Engineer: The target is a TonB C-terminal domain-containing protein from a Flavobacteriaceae bacterium.

Target sequence: MKRFLLFLPILMISLSSLAQPEPGIASLNFGDAIHIDDVSIEFVELISDSRCPEGVNCIRAGEAIVLVAIYRNGKFSHNKELVFHASGAVNQSAMQLFNSDYLNIHGLALYPYPKGLTKIVDQEYQLELQVN

Starting antibody Fv, with heavy (HC) and light (LC) chains each numbered sequentially: VH: EVKLHQSGAELVNPGASVKISCKAPGYTFTFRLIEWVKQRPGHGLEWIGEILTNSGNTNYNEKFKDKATFTADTSSNTAYMQLSSLTSDDSAVYYCAKRIKFYWGQGTTVTVSS VL: DIELTQSPSSMYASLGERVTITCKASQDIDGKLNWFQQKPGKSPKTLIYHTSNLHDGVPSRFSGSGSGQDYSLIISSLEFEDMGIYYCLQTDDSPYTFGGGTKLELK

Folding the sequences together gives this model.
Amino acid sequence: MKRFLLFLPILMISLSSLAQPEPGIASLNFGDAIHIDDVSIEFVELISDSRCPEGVNCIRAGEAIVLVAIYRNGKFSHNKELVFHASGAVNQSAMQLFNSDYLNIHGLALYPYPKGLTKIVDQEYQLELQVN
Amino acid sequence: EVKLHQSGAELVNPGASVKISCKAPGYTFTFRLIEWVKQRPGHGLEWIGEILTNSGNTNYNEKFKDKATFTADTSSNTAYMQLSSLTSDDSAVYYCAKRIKFYWGQGTTVTVSS
Amino acid sequence: DIELTQSPSSMYASLGERVTITCKASQDIDGKLNWFQQKPGKSPKTLIYHTSNLHDGVPSRFSGSGSGQDYSLIISSLEFEDMGIYYCLQTDDSPYTFGGGTKLELK
Repeated sequence: MKRFLLFLPILMISLSSLAQPEPGIASLNFGDAIHIDDVSIEFVELISDSRCPEGVNCIRAGEAIVLVAIYRNGKFSHNKELVFHASGAVNQSAMQLFNSDYLNIHGLALYPYPKGLTKIVDQEYQLELQVN
Repeated sequence: EVKLHQSGAELVNPGASVKISCKAPGYTFTFRLIEWVKQRPGHGLEWIGEILTNSGNTNYNEKFKDKATFTADTSSNTAYMQLSSLTSDDSAVYYCAKRIKFYWGQGTTVTVSS
Repeated sequence: DIELTQSPSSMYASLGERVTITCKASQDIDGKLNWFQQKPGKSPKTLIYHTSNLHDGVPSRFSGSGSGQDYSLIISSLEFEDMGIYYCLQTDDSPYTFGGGTKLELK
């Protein structure tokens, strides 16, 4: 009497969920690499960090510049510089590390944000990646 | 200040090979990415390529991929560039530089005799 | 390859004058533009890295600016020691490429 209408909505929700790729967020420590399918991303170096620290007045907002290495099937492909503006401005195409029909990897954020006069030690940096 | 020290000038015959060294001070833990650059009189500066010293990964300008070979020895903080099959067009000053803030070496003059 | 066009190719300027040297890229390079000074018989000396970051020990009369395809090096008040050739370099895409240089001479 009321059993057939309840099945249709559940089935449609399940099919929609299975068809869509889920975005993922990955954290990559300084000097480490992450492996996603046949792609690897290595956090090779912190080139500079001129971002205006919290609690400090600066003339410029500044930016942090990170070098990553991109590997395909265990072989080195190329290096890429990622620029993280203190203003929060994002150039989406400049953050892209890998793009295919079924996998997109791009830079998302760099932690920590500088505070006061305390210097960040290179090993404290974490690069955040968006994996779709 | 971080200073890179390159090997001395070379006078070589056509067809020979030469190996240029680029050494960073022993306290330099950021000796990871080394750029190599060529300068001929009147021809400006040309990027030859780069090496990630800890992995040995290299990225060559296509123009130089059959001319230059990069290696590194992390225990001595030294990067190397070998130039092969030398011709008069290879007579130049060759520089190394750290990618981080672009600290430059003093240059190595290579002269290929005629 | 990304082409960098420096302007002017050479110039004369007086002590105390404000000097501007430009570097135009053939495509957007996302601020990945560096400036070097070279004096006769010397290696290049880095002035500015990544558009506007002043290199260690470089006098504050040097500054850099720009975005996208258009970049400038500015010397606010020219000094005798500033004579030489100035080069830009892009590090956005391989092969990395230098500008043709700008020769700066005193009047």

Analyst: All structures and binding effects here are computed and would need experimental confirmation.

Engineer: Can HC Leu52 to Arg with HC Arg99 to Asn be regarded as beneficial for binding?

Analyst: No, it is predicted to be detrimental. The substitutions add a charge to CDR-H2 and remove one from CDR-H3. Neither the start nor this candidate is placed reliably on the target, so contacts cannot explain the drop.

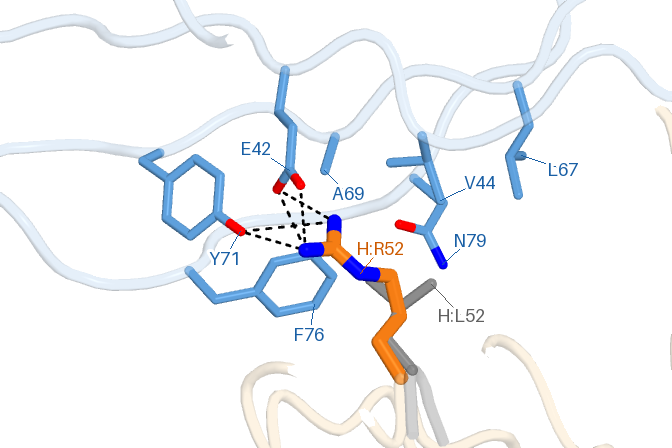
HC Leu52 to Arg near target Val44, Leu67 and Phe76, with the old side chain gray, the new one orange and target residues blue. Only one of the repeated predictions is pictured each time, with dashes for its possible hydrogen bonds; the description keeps to bonds found in a majority of the models.

Engineer: Suppose HC Leu52 to Phe and HC Ile100 to Leu were introduced. What would happen?

Analyst: Binding would probably weaken. CDR-H2 gains an aromatic ring and CDR-H3 a differently branched side chain, but the binder's placement stays uncertain.

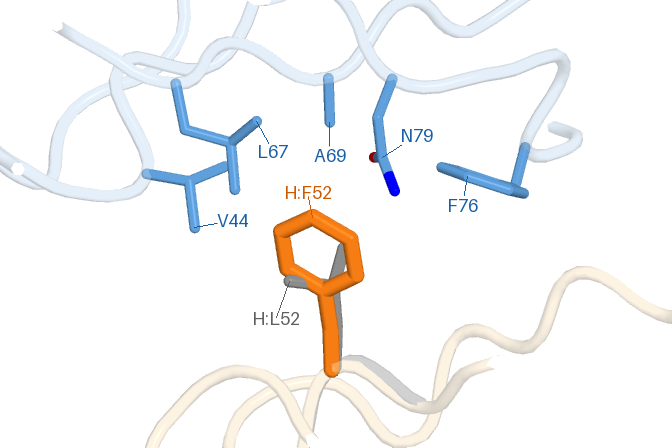
HC Leu52 to Phe, with target Val44, Leu67 and Phe76.

Engineer: Hypothetically, would HC Asn57 to Leu with LC His50 to Trp make binding worse or better?

Analyst: Worse, by prediction. Extra hydrophobic surface in CDR-H2 and CDR-L2 yields no dependable binding mode, so the starting design remains the template.

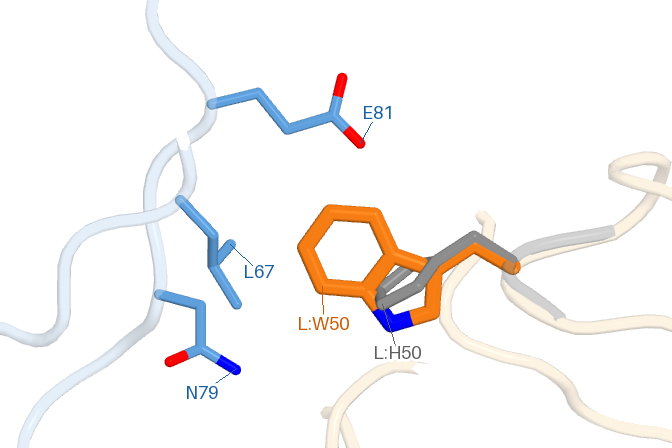
LC His50 to Trp, the old binder overlaid on the new pose, with target Leu67, Asn79 and Glu81.

Engineer: Is HC Leu33 to Val with LC Ser52 to Ala something I'd regret ordering?

Analyst: No, predicted binding improves, and a credible pose emerges. HC Val33 in CDR-H1 rests against Leu67 on a target strand, while LC Ala52 in CDR-L2 meets target Arg60. Small nonpolar side chains may let the loops settle closer, though neither substitution can be credited alone. This becomes the template.

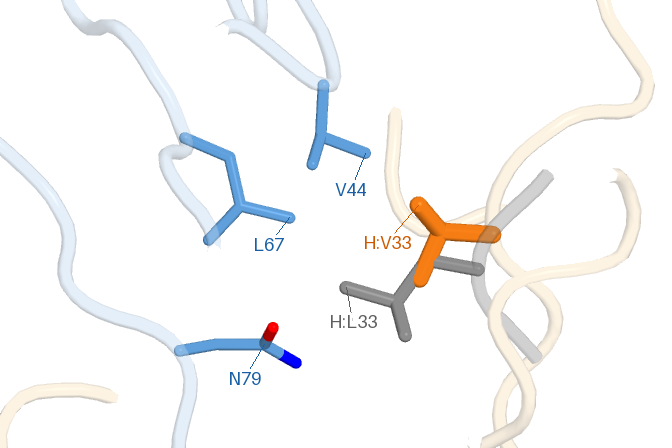
HC Leu33 to Val, with target Val44, Leu67 and Asn79.

Engineer: Is it true that HC Leu52 to Ile with LC Asn53 to Lys would leave binding unaffected?

Analyst: No, predicted binding drops sharply and the pose becomes unreliable. In the template, HC Leu52 lies against target Val44 and Asn79, and LC Asn53 in CDR-L2 hydrogen-bonds to target Ser50, Arg60 and Glu63. An amide both donates and accepts hydrogen bonds, whereas lysine only donates and might be repelled by Arg60.

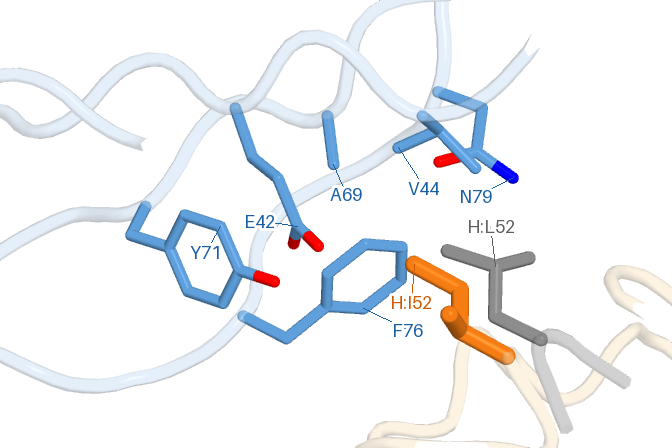
HC Leu52 to Ile, with target Val44, Phe76 and Asn79.

Engineer: Can HC Leu52 to Val with HC Ile100 to Leu be considered beneficial?

Analyst: No, it is predicted to be strongly detrimental, leaving no trustworthy pose. Valine may fall short of target Val44 and Asn79, and leucine may fit target Glu45 less well than HC Ile100 does. Even conservative substitutions can matter.

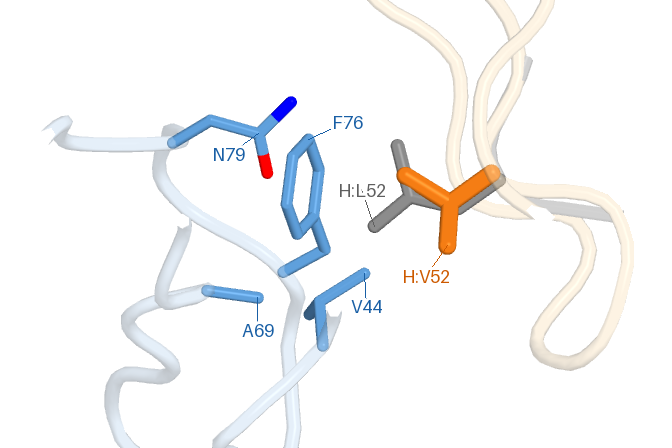
HC Leu52 to Val, overlaid on the earlier design's pose, with target Val44, Phe76 and Asn79.

Engineer: Suppose I introduce HC Arg99 to Trp and LC Lys32 to His. What happens?

Analyst: Binding would probably weaken, with the placement in doubt. The template's HC Arg99 touches target Ile47 and forms a salt bridge with Glu81, which tryptophan cannot do. LC Lys32 in CDR-L1 contacts target Glu81 and Val83 and hydrogen-bonds to the Glu81 backbone, though it sits near the like-charged Lys80. Losing both positive charges around Glu81 may be the cost.

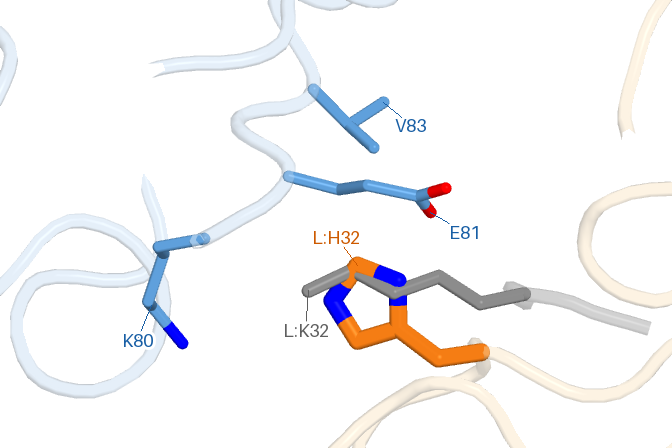
LC Lys32 to His, with target Lys80, Glu81 and Val83.

Engineer: Would LC Tyr49 to Leu with LC Asn53 to Arg make binding worse or better?

Analyst: Much worse, in the prediction, and the pose is no longer dependable. LC Tyr49, a framework residue, lies against target Ser48, and leucine lacks its broad ring. Arginine, like lysine earlier, may disrupt the hydrogen bonds of LC Asn53 and bring a positive charge near target Arg60.

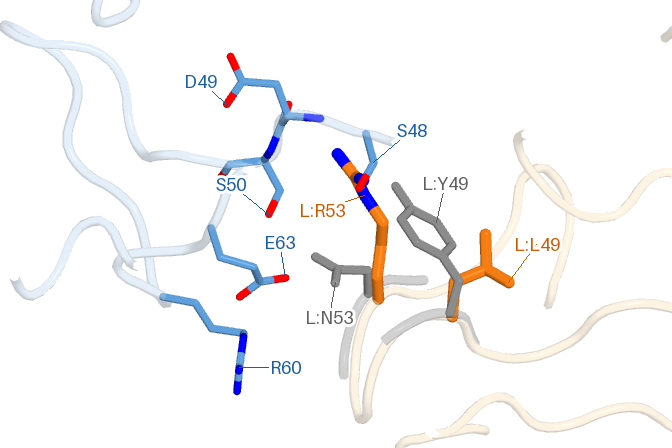
LC Asn53 to Arg and LC Tyr49 to Leu, with target Ser48, Ser50, Arg60 and Glu63.

Engineer: Would I regret ordering HC Leu52 to Phe with LC Ala52 to Ser?

Analyst: Probably, since predicted binding gets much worse and the placement turns uncertain. Phenylalanine may fit poorly by target Val44 and Asn79, while serine undoes the earlier substitution beside target Arg60. Every candidate replacing HC Leu52 has fared worse, but always with a second change.

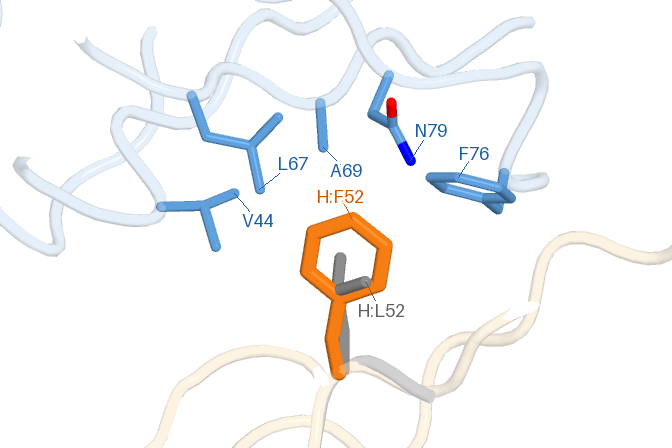
HC Leu52 to Phe, with target Val44, Phe76 and Asn79.

Engineer: Is it true that HC Arg32 to Pro with HC Glu50 to Asp would leave binding unaffected?

Analyst: No, binding is expected to fall steeply, with no reliable pose. HC Arg32 in CDR-H1 contacts target Phe30 and forms salt bridges with Glu45 and Asp122. Proline cannot make those bridges and constrains the backbone. In CDR-H2, aspartate may be too short to keep HC Glu50's hydrogen bond to target Asn79.

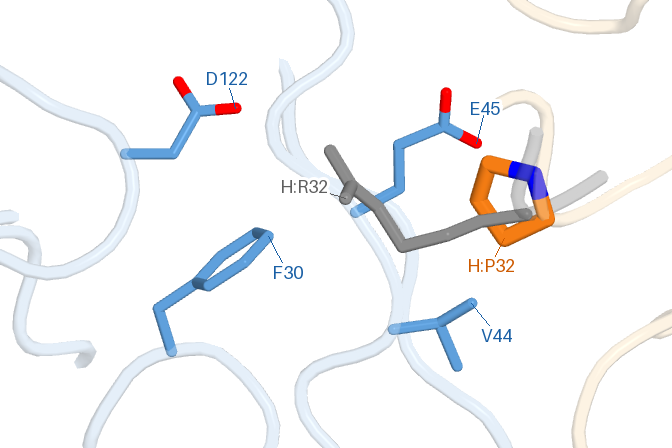
HC Arg32 to Pro, with target Phe30, Glu45 and Asp122.

Engineer: Can HC Ile100 to Ser with LC Asp30 to Lys be regarded as beneficial?

Analyst: Yes, it is predicted to be beneficial. Where isoleucine leaned on target Glu45, HC Ser100 touches Ile47 and hydrogen-bonds to the backbone of Leu46 and Ile47, which plausibly suits a small polar residue. In CDR-L1, LC Asp30's hydrogen bond to target Asn91 goes, and lysine only grazes Asn91 and Ala94. HC Val33 gains contact with target Glu45, while HC Arg32 loses both salt bridges, so those appear dispensable. This is the new template.

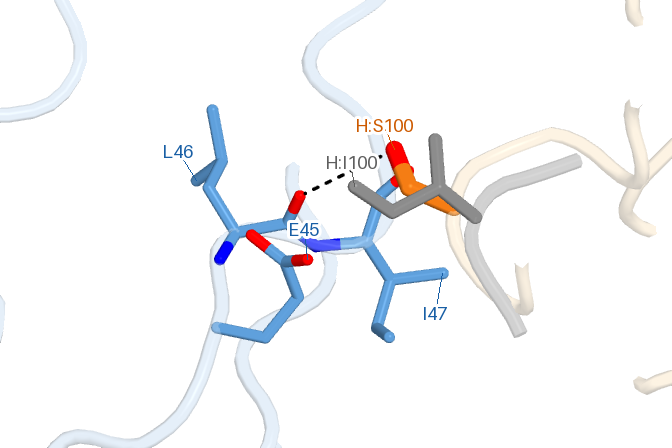
HC Ile100 to Ser, with target Glu45, Leu46 and Ile47.

Engineer: Suppose HC Arg32 to Lys and LC Lys32 to Asn came next. What would happen?

Analyst: Binding would likely improve greatly, although both positions lose contacts. HC Arg32 touched target Phe30 and Glu45 and hydrogen-bonded to the Val44 backbone; lysine simply rests on Val44. LC Lys32 had a salt bridge with target Glu81, which asparagine hardly reaches.

The gain may come from rearrangement. HC Leu52 moves from target Val44 and Asn79 to Phe76, HC Arg99 picks up Leu67, and HC Lys101 meets Ile47, although HC Val33 leaves Glu45. Both substitutions enter the template.

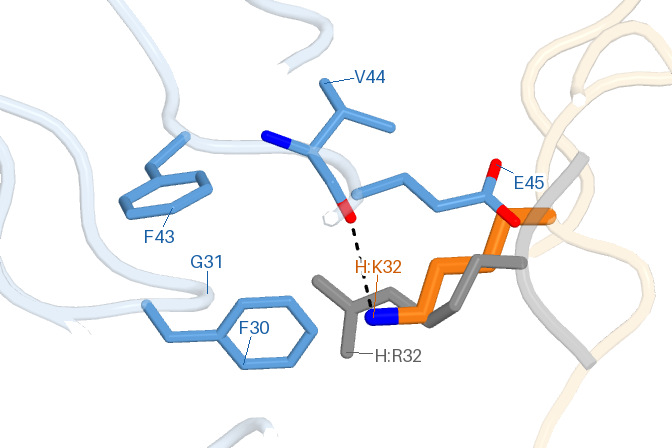
HC Arg32 to Lys, with target Phe30, Val44 and Glu45.

Engineer: Hypothetically, would HC Ser100 to Gly with LC Tyr49 to Arg make binding worse or better?

Analyst: Worse, as modelled. HC Ser100 now only brushes the target, as does glycine. LC Tyr49, however, covers target Ile47, Ser48 and Ile65 and hydrogen-bonds to Ser48. Arginine trades that for a salt bridge with target Glu81, which seems a poor exchange, though glycine's flexibility could also contribute.

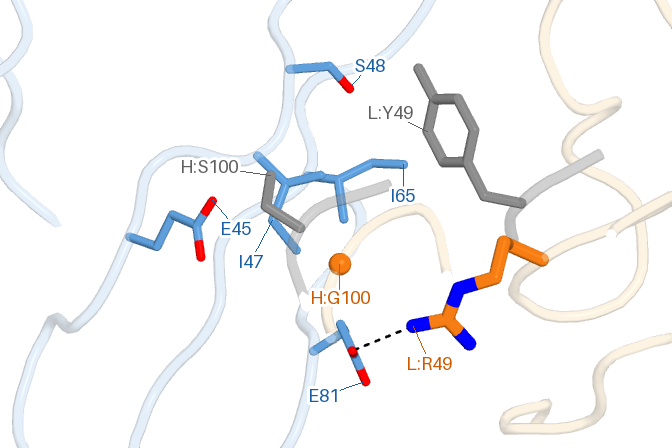
LC Tyr49 to Arg and HC Ser100 to Gly, with target Ile47, Ser48, Ile65 and Glu81.

Engineer: Is HC Glu50 to Ile with LC Asp28 to Thr something I'd regret ordering?

Analyst: Probably, as predicted binding is far worse. Isoleucine cannot keep HC Glu50's hydrogen bond to target Asn79, a likely cause. In CDR-L1, LC Asp28 only skimmed target Ser93, and threonine makes no lasting contact. HC Asn57 gains a hydrogen bond to target Tyr71, but HC Lys101 leaves Ile47 and LC Tyr49 loses its bond to Ser48.

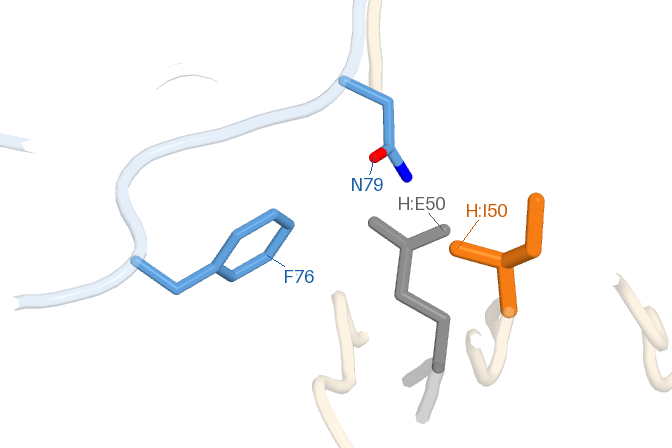
HC Glu50 to Ile, with target Phe76 and Asn79.

Engineer: Which design comes out best?

Analyst: The template carrying HC Arg32 to Lys, Leu33 to Val and Ile100 to Ser, plus LC Asp30 to Lys, Lys32 to Asn and Ser52 to Ala. It is predicted to bind far better than the start, with a confidently modelled interface.

Its sequence is: VH: EVKLHQSGAELVNPGASVKISCKAPGYTFTFKVIEWVKQRPGHGLEWIGEILTNSGNTNYNEKFKDKATFTADTSSNTAYMQLSSLTSDDSAVYYCAKRSKFYWGQGTTVTVSS VL: DIELTQSPSSMYASLGERVTITCKASQDIKGNLNWFQQKPGKSPKTLIYHTANLHDGVPSRFSGSGSGQDYSLIISSLEFEDMGIYYCLQTDDSPYTFGGGTKLELK

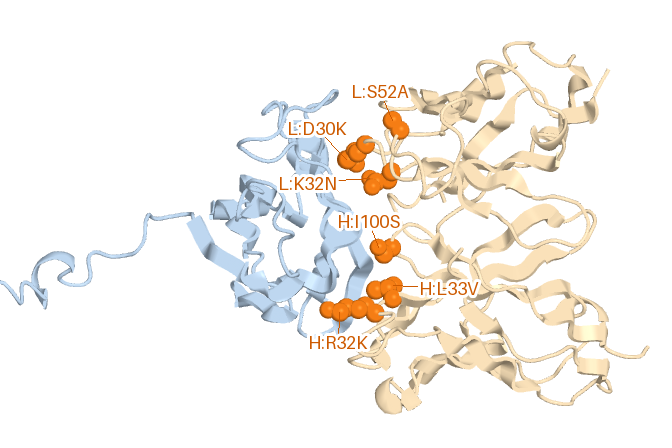
The final complex, with the target pale blue, the binder pale orange and side chains differing from the start as orange spheres.

Engineer: What does this target want from a binder?

Analyst: The predictions favor covering the nonpolar residues on its strands: LC Tyr49's ring over target Ile47 and Ile65, LC His50 against Ile65 and Val83, and HC Leu52, Asn57 and Asn59 around Phe76. They favor hydrogen bonds from HC Glu50 to target Asn79 and from LC Asn53 to Glu63. Salt bridges complete the interface, joining HC Lys98 to target Glu45, HC Arg99 to Glu81, and LC Asp92 to Lys80.

Smaller side chains are favored at HC 33 and 100 and LC 32 and 52, along with lysine at HC 32. The predictions discourage replacing HC Leu52 or Arg99, shortening HC Glu50 or making it nonpolar, removing LC Tyr49's ring, and putting a long positive side chain at LC 53. Because every substitution came paired, these single-position preferences remain inferences.